How can a small protein grip a helical surface where oily side chains lie among charged and polar ones? Covering the oily groups is favorable, but every polar group cut off from water needs a new partner. That is the problem posed by this site on a DUF6922 domain-containing protein from Bacteroidota.

Target sequence: MNLGSDDILPLPGYAFWDINRENLDFSRDKGFIISRMFERGKFDDVLSVIVFYGKDETGNVLQNNKYLSRPGLFLAHTLLGLPLQDFKAYGTLKHN

Starting minibinder, 82 residues: SDEELYEEIKRLLRKVKEKYGIDLSEEEIEELAKEVIKEPKEDKKKIKDALAGLVNYDPSKGIIDEEDVKFLLKYLREFLEN

All structures and binding outcomes here are computed, and none comes from an assay. Each variant is made from, and compared with, the best binder so far, called the reference. Changes are always in the binder.

True or false: with D to I at position 43, K to I at 46 and Y to H at 75, is the binder expected to bind less well than the starting reference?

Prediction: True, far less well. In the reference, all three touch the target: D43 meets target P71, Y75 meets target H77, and K46 hydrogen-bonds to the backbone of target F38 and G41. Isoleucine's side chain cannot make such bonds, but the variant has no reliable pose to show which change matters.

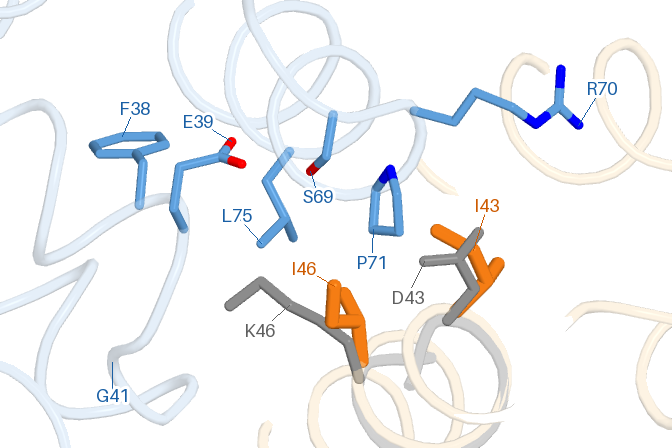
K to I at 46 and D to I at 43, overlaid on the reference pose near target F38, G41 and P71, with old side chains gray, new ones orange and target residues blue. Only one of the repeated predictions is pictured each time, with dashes for its possible hydrogen bonds; only those that persist from model to model count as bonds in the text.

Should E to D at position 39, Y to L at 75 and L to M at 76 keep, gain or lose binding?

Prediction: Likely to lose it. Binder E39 forms a salt bridge with target R70, and binder L76 rests against target F74. The shorter aspartate might not reach its partner, although the new pose is too uncertain to tell.

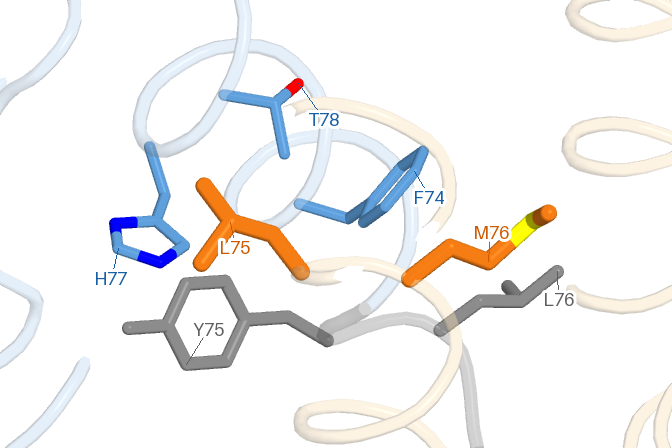
Y to L at 75 and L to M at 76, beside target F74, H77 and T78.

After G to I at position 53, L to K at 54 and L to E at 76, is binding more or less avid?

Prediction: Far less avid, it seems. The two leucines cover target F43 and F74. No dependable pose emerges, but charged groups are plausibly poor substitutes against these oily rings.

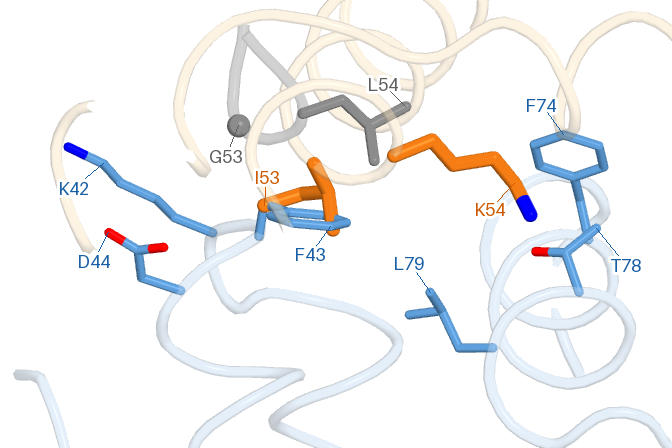
G to I at 53 and L to K at 54, overlaid on the reference pose near target F43 and D44.

Would G to Y at position 53, on its own, help or hurt?

Prediction: Hurt, badly. This glycine in the binder's third helix only grazes target F43. With tyrosine there, the binder cannot be placed confidently, which suggests there is little room for a side chain.

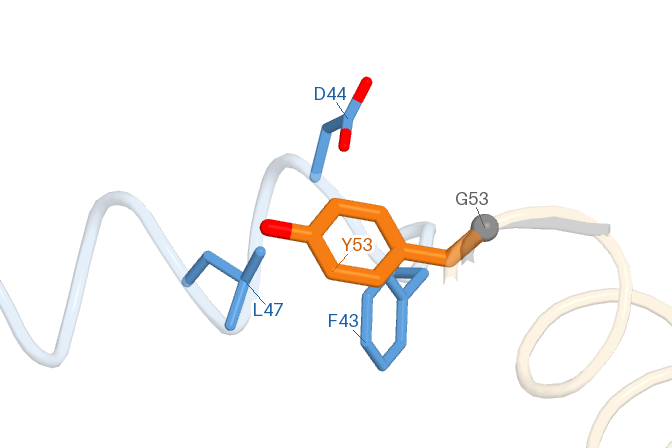
G to Y at 53, overlaid on the reference pose near target F43, D44 and L47.

Suppose your budget covers only improvements. Does a variant with D to E at position 58, Y to L at 75 and F to I at 79 qualify?

Prediction: It doesn't; binding goes down. Binder D58 has no lasting contact, whereas F79, on the fourth helix, lies against target R70, L73 and F74. Losing the rings at 75 and 79 may cost packing surface, though the variant's placement is unresolved.

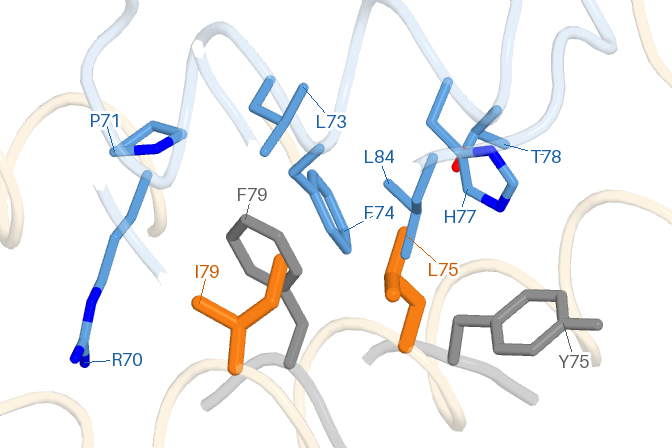
F to I at 79 and Y to L at 75, near target R70, F74 and H77.

Does binding rise after K to A at position 46, K to R at 61 and Y to G at 75?

Prediction: Yes, greatly, and this variant becomes the reference. Binder A46 gives up lysine's hydrogen bonds but still touches target P71. In the binder's loop, where K61 had no steady partner, R61 forms a salt bridge with target D44 and hydrogen-bonds to that residue's backbone and to target S48. Binder G75 replaces packing against target H77 with a backbone hydrogen bond.

The pose shifts, bringing binder I47 onto target F74 and taking binder L72 off it. Smaller side chains may let the helices settle while arginine secures the loop, but no change is tested alone.

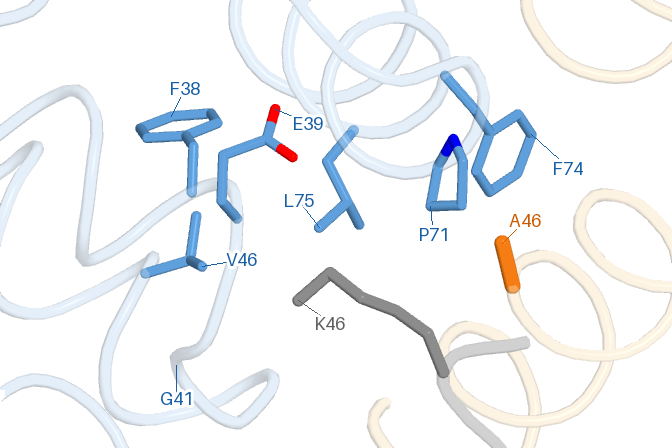
K to A at 46, near target F38, G41 and P71.

True or false: with A to L at position 50, L to R at 54 and F to V at 79, does modelled binding fall below the reference?

Prediction: True, far below. Binder A50 and F79 both touch target F74, and binder L54 covers target F43. Crowding, a misplaced charge and a missing ring could each contribute; there is no trustworthy pose to separate them.

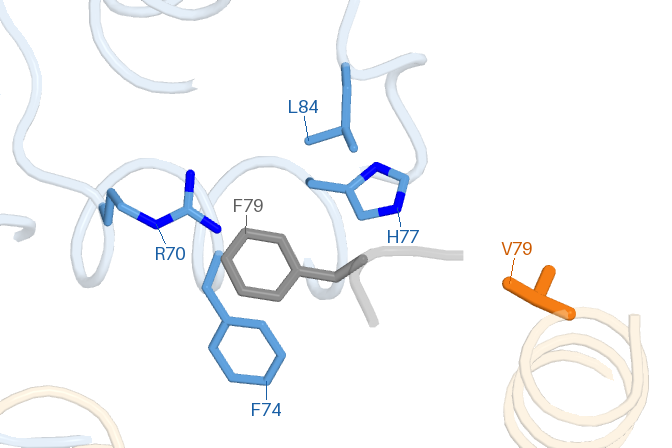
F to V at 79, overlaid on the reference pose near target R70, F74 and L84.

Would you expect F to N at position 79 with N to Q at 82 to keep, gain or lose binding?

Prediction: Likely to lose a great deal. Both original residues touch target L84, and the phenylalanine also spans target R70 and F74. The new contacts are uncertain, but a small polar amide probably cannot replace that broad ring.

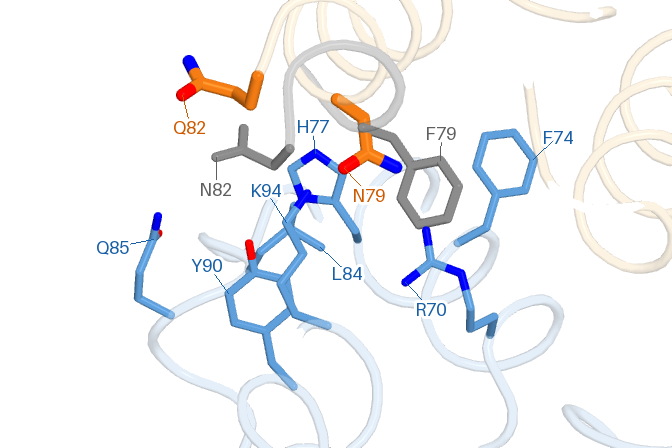
F to N at 79 and N to Q at 82, overlaid on the reference pose near target F74, L84 and Y90.

After F to Q at position 71, does the binder hold the target more or less avidly?

Prediction: More avidly, it seems, and the change is carried forward. Phenylalanine merely brushes target T78. Glutamine hydrogen-bonds to the backbone of target T78 and L79 and rests against target G81. Backbone groups near the end of a helix often lack partners, so an amide probably suits this spot. The gain comes despite the loss of binder E39's salt bridge to target R70.

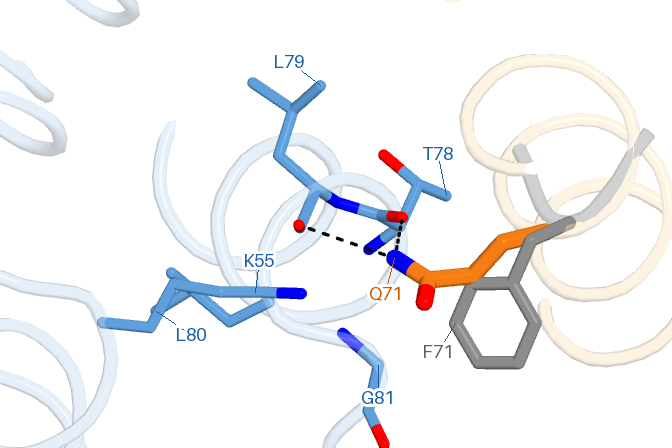
F to Q at 71, beside target T78, L79 and G81.

Would E to K at position 39, P to D at 40 and L to A at 72 help or hurt?

Prediction: Neither, really, so the reference stays. Binder K39 puts a like charge near target R70, position 40 remains out of contact, and A72 touches target T78 as leucine did. Elsewhere, binder E78 loses its hydrogen bond to target H77, while binder D68 gains a salt bridge to target K55. These effects may cancel.

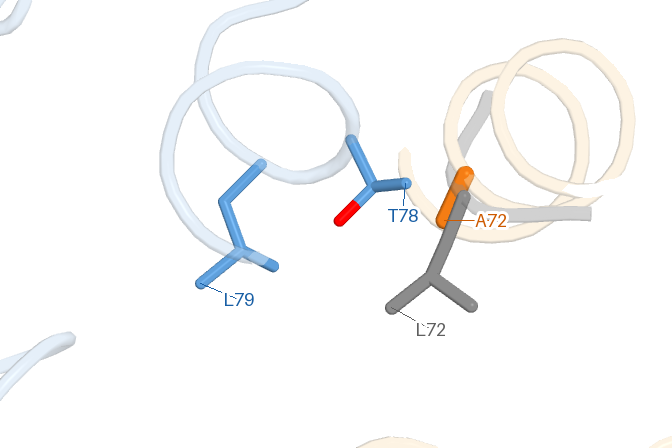
L to A at 72, beside target T78 and L79.

If only stronger binders are worth making, does A to I at position 50 with L to Y at 72 and L to N at 80 qualify?

Prediction: It doesn't; binding drops sharply. The pose shifts, and position 50 trades target F74 for target P71 and L75. Position 72 moves from target T78 to target F74 and L75, while the new asparagine only skims target R70. Binder I47 also leaves target F74. Added bulk may be pushing the binder out of its seat.

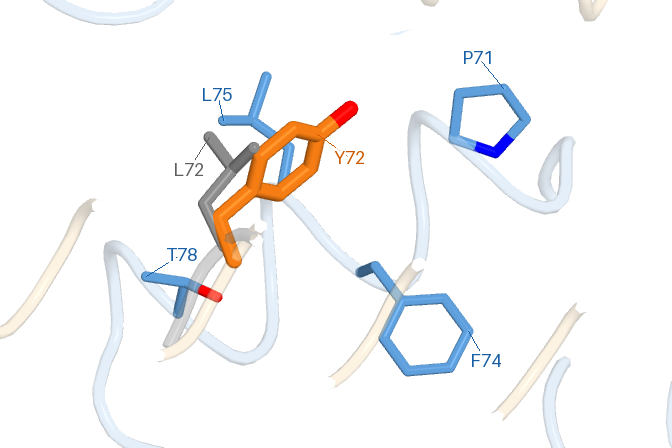
L to Y at 72, with the old binder overlaid on the new pose, near target F74, L75 and T78.

Does binding rise after E to K at position 66 and L to F at 72?

Prediction: Yes, it rises, and both changes enter the reference. Position 66 has no stable target contact either way. Binder F72 keeps leucine's contact with target T78 and adds target F74. Binder A50 now meets target F43 and binder E39 regains its salt bridge, although binder F79 leaves target L84. Packing between aromatic rings is the likelier cause, but it is not isolated.

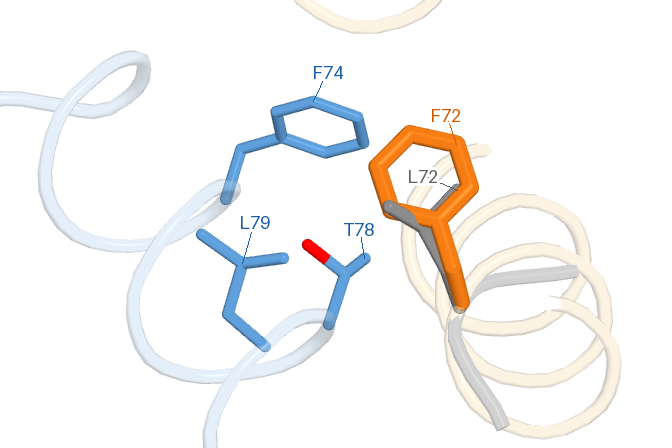
L to F at 72, beside target F74 and T78.

True or false: with E to D at position 78, is computed binding weaker than the reference's?

Prediction: False; it binds about as well, and the change is not kept. Both acids touch and hydrogen-bond to target H77, so either length seems adequate.

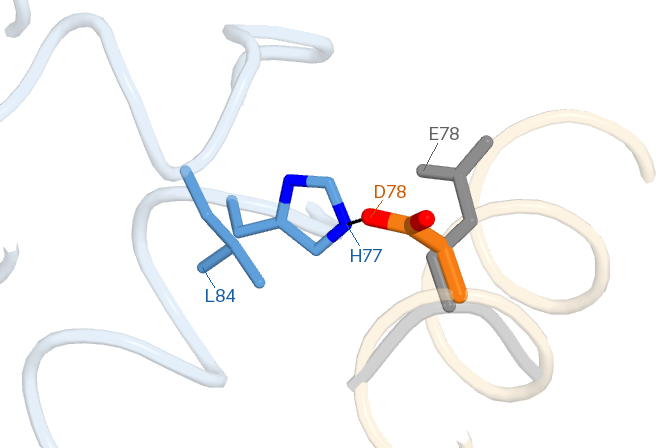
E to D at 78, near target H77 and L84.

Is a variant with I to V at position 63, Q to R at 71 and F to K at 79 expected to keep, gain or lose binding?

Prediction: Likely to lose heavily. Valine preserves the contacts with target L47 and V51. However, binder R71 loses glutamine's hydrogen bonds and sits near target K55, while binder K79, still touching target F74, sits near target R70. Repulsion between positive charges is a reasonable suspect at both places.

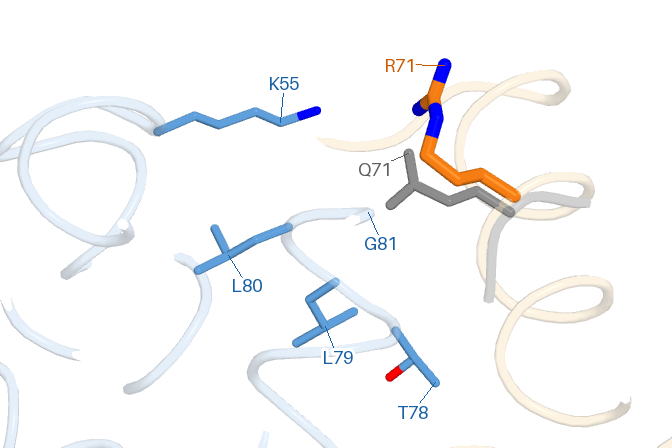
Q to R at 71, near target K55, T78 and G81.

After A to W at position 50 and I to L at 64, is binding more or less avid?

Prediction: Much less avid, apparently. Tryptophan reaches beyond target F43 to target P71 and L75, and leucine adds target F43 while keeping target L47. Yet binder I47 leaves target F74, and hydrogen bonds from binder Q71 to target L79 and binder G75 to target H77 disappear. A large residue may gain local contacts while wedging the rest apart.

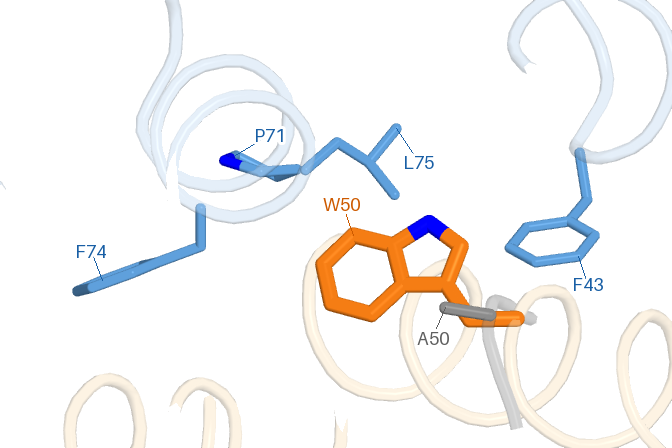
A to W at 50, among target F43, P71, F74 and L75.

Would E to H at position 39, I to M at 64 and F to G at 79 help or hurt?

Prediction: Hurt. Histidine loses the salt bridge to target R70, and glycine gives up the ring's packing against target R70 and F74. Methionine keeps target L47 and adds target F43, which seems too little to compensate.

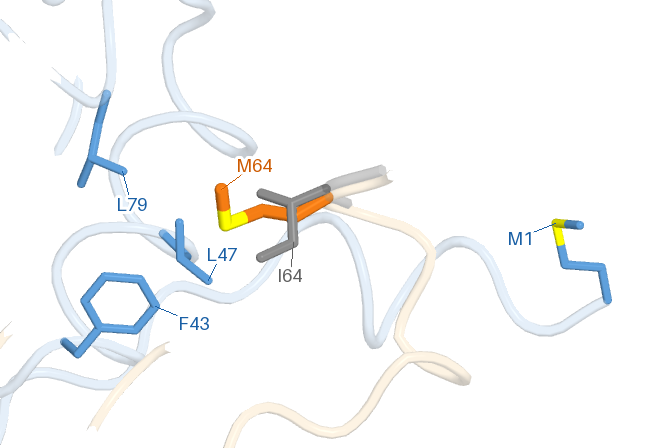
I to M at 64, near target F43, L47 and L79.

With funds only for gains in binding, does G to W at position 53 with G to T at 62 and F to Y at 72 qualify?

Prediction: It doesn't; binding falls steeply. Position 62 stays out of contact, and tyrosine keeps phenylalanine's partners. Tryptophan packs against target F43 and L47 and hydrogen-bonds to target D44, but binder L54, Y57 and R61 lose their respective contacts with target F43, L47 and S48. As with the lone tyrosine at 53, bulk there probably displaces useful neighbors.

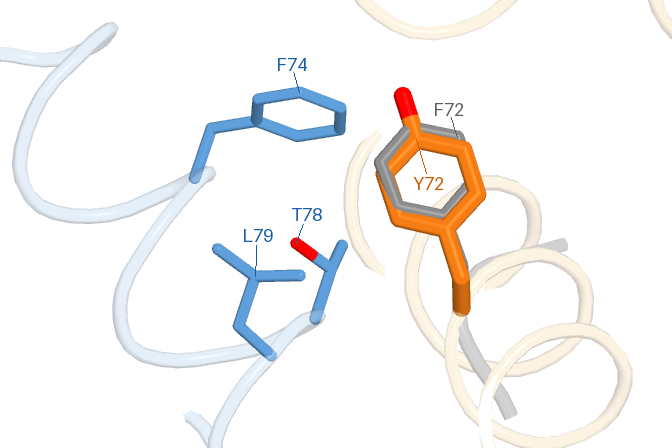
F to Y at 72, beside target F74 and T78.

Does binding rise after G to E at position 53, Q to N at 71 and F to E at 79?

Prediction: No, it falls a long way. Without a credible pose, the old contacts are the only guide: glutamate at 53 may crowd target F43, asparagine may fall short of the target backbone, and glutamate at 79 offers target F74 a charge in place of a ring.

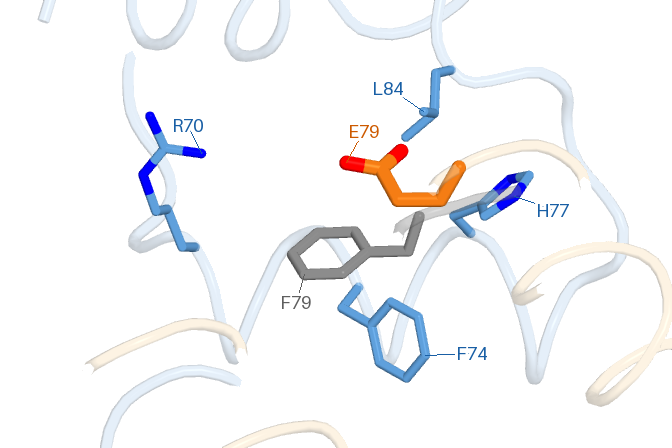
F to E at 79, near target R70, F74 and H77.

True or false: with G to L at position 62, is the binder predicted to bind less well than the reference?

Prediction: False; it binds about equally, and the reference stands. Glycine has no regular partner, while leucine makes a backbone-to-backbone hydrogen bond with target N2. That bond does not use the new side chain and brings no evident benefit.

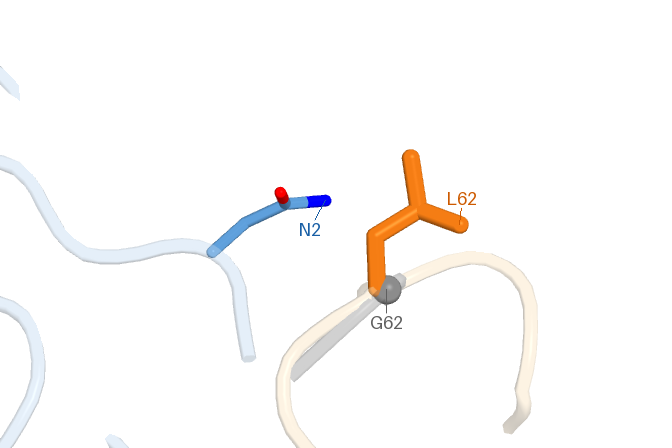
G to L at 62, beside target N2.

The best design overall carries K to A at position 46, K to R at 61, E to K at 66, F to Q at 71, L to F at 72 and Y to G at 75. Its interface is modelled with confidence, and it is predicted to bind far better than the start.

Final sequence: SDEELYEEIKRLLRKVKEKYGIDLSEEEIEELAKEVIKEPKEDKKAIKDALAGLVNYDPSRGIIDKEDVKQFLKGLREFLEN

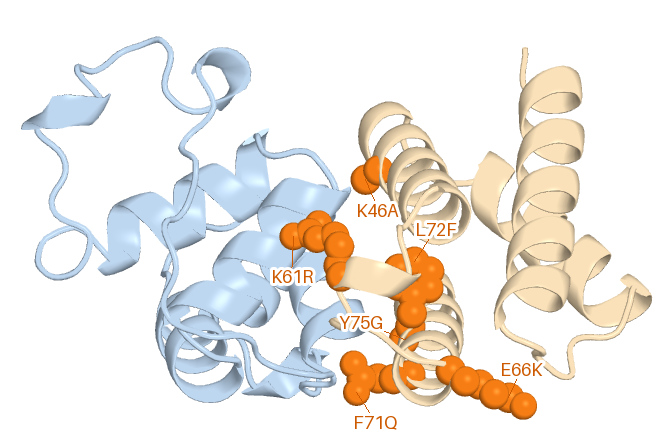
The whole final complex, with the target pale blue, the binder pale orange and side chains that differ from the start as orange spheres.

For this target, the predictions favor an oily center with well-matched polar edges. Binder I47, F72, L76 and F79 gather around target F74, binder A50 and L54 cover target F43, and binder Y57, I63 and I64 cover target L47. At the edges, the clearest preference is glutamine at 71 for the target's backbone. The favored design also offers arginine at 61 to target D44 and S48, acids at 39 and 43 to target R70, and an acid at 78, of either length, to target H77.

The predictions also favor small residues where the proteins come close: alanine at 46 and 50, and glycine at 53 and 75, although only 53 is tested alone. They argue against bulk at 50 or 53, charge at 54 or 76, and positive side chains at 71 and 79. Phenylalanine at 79 is worth keeping, since every variant that replaces it, always alongside other changes, is predicted to bind less well.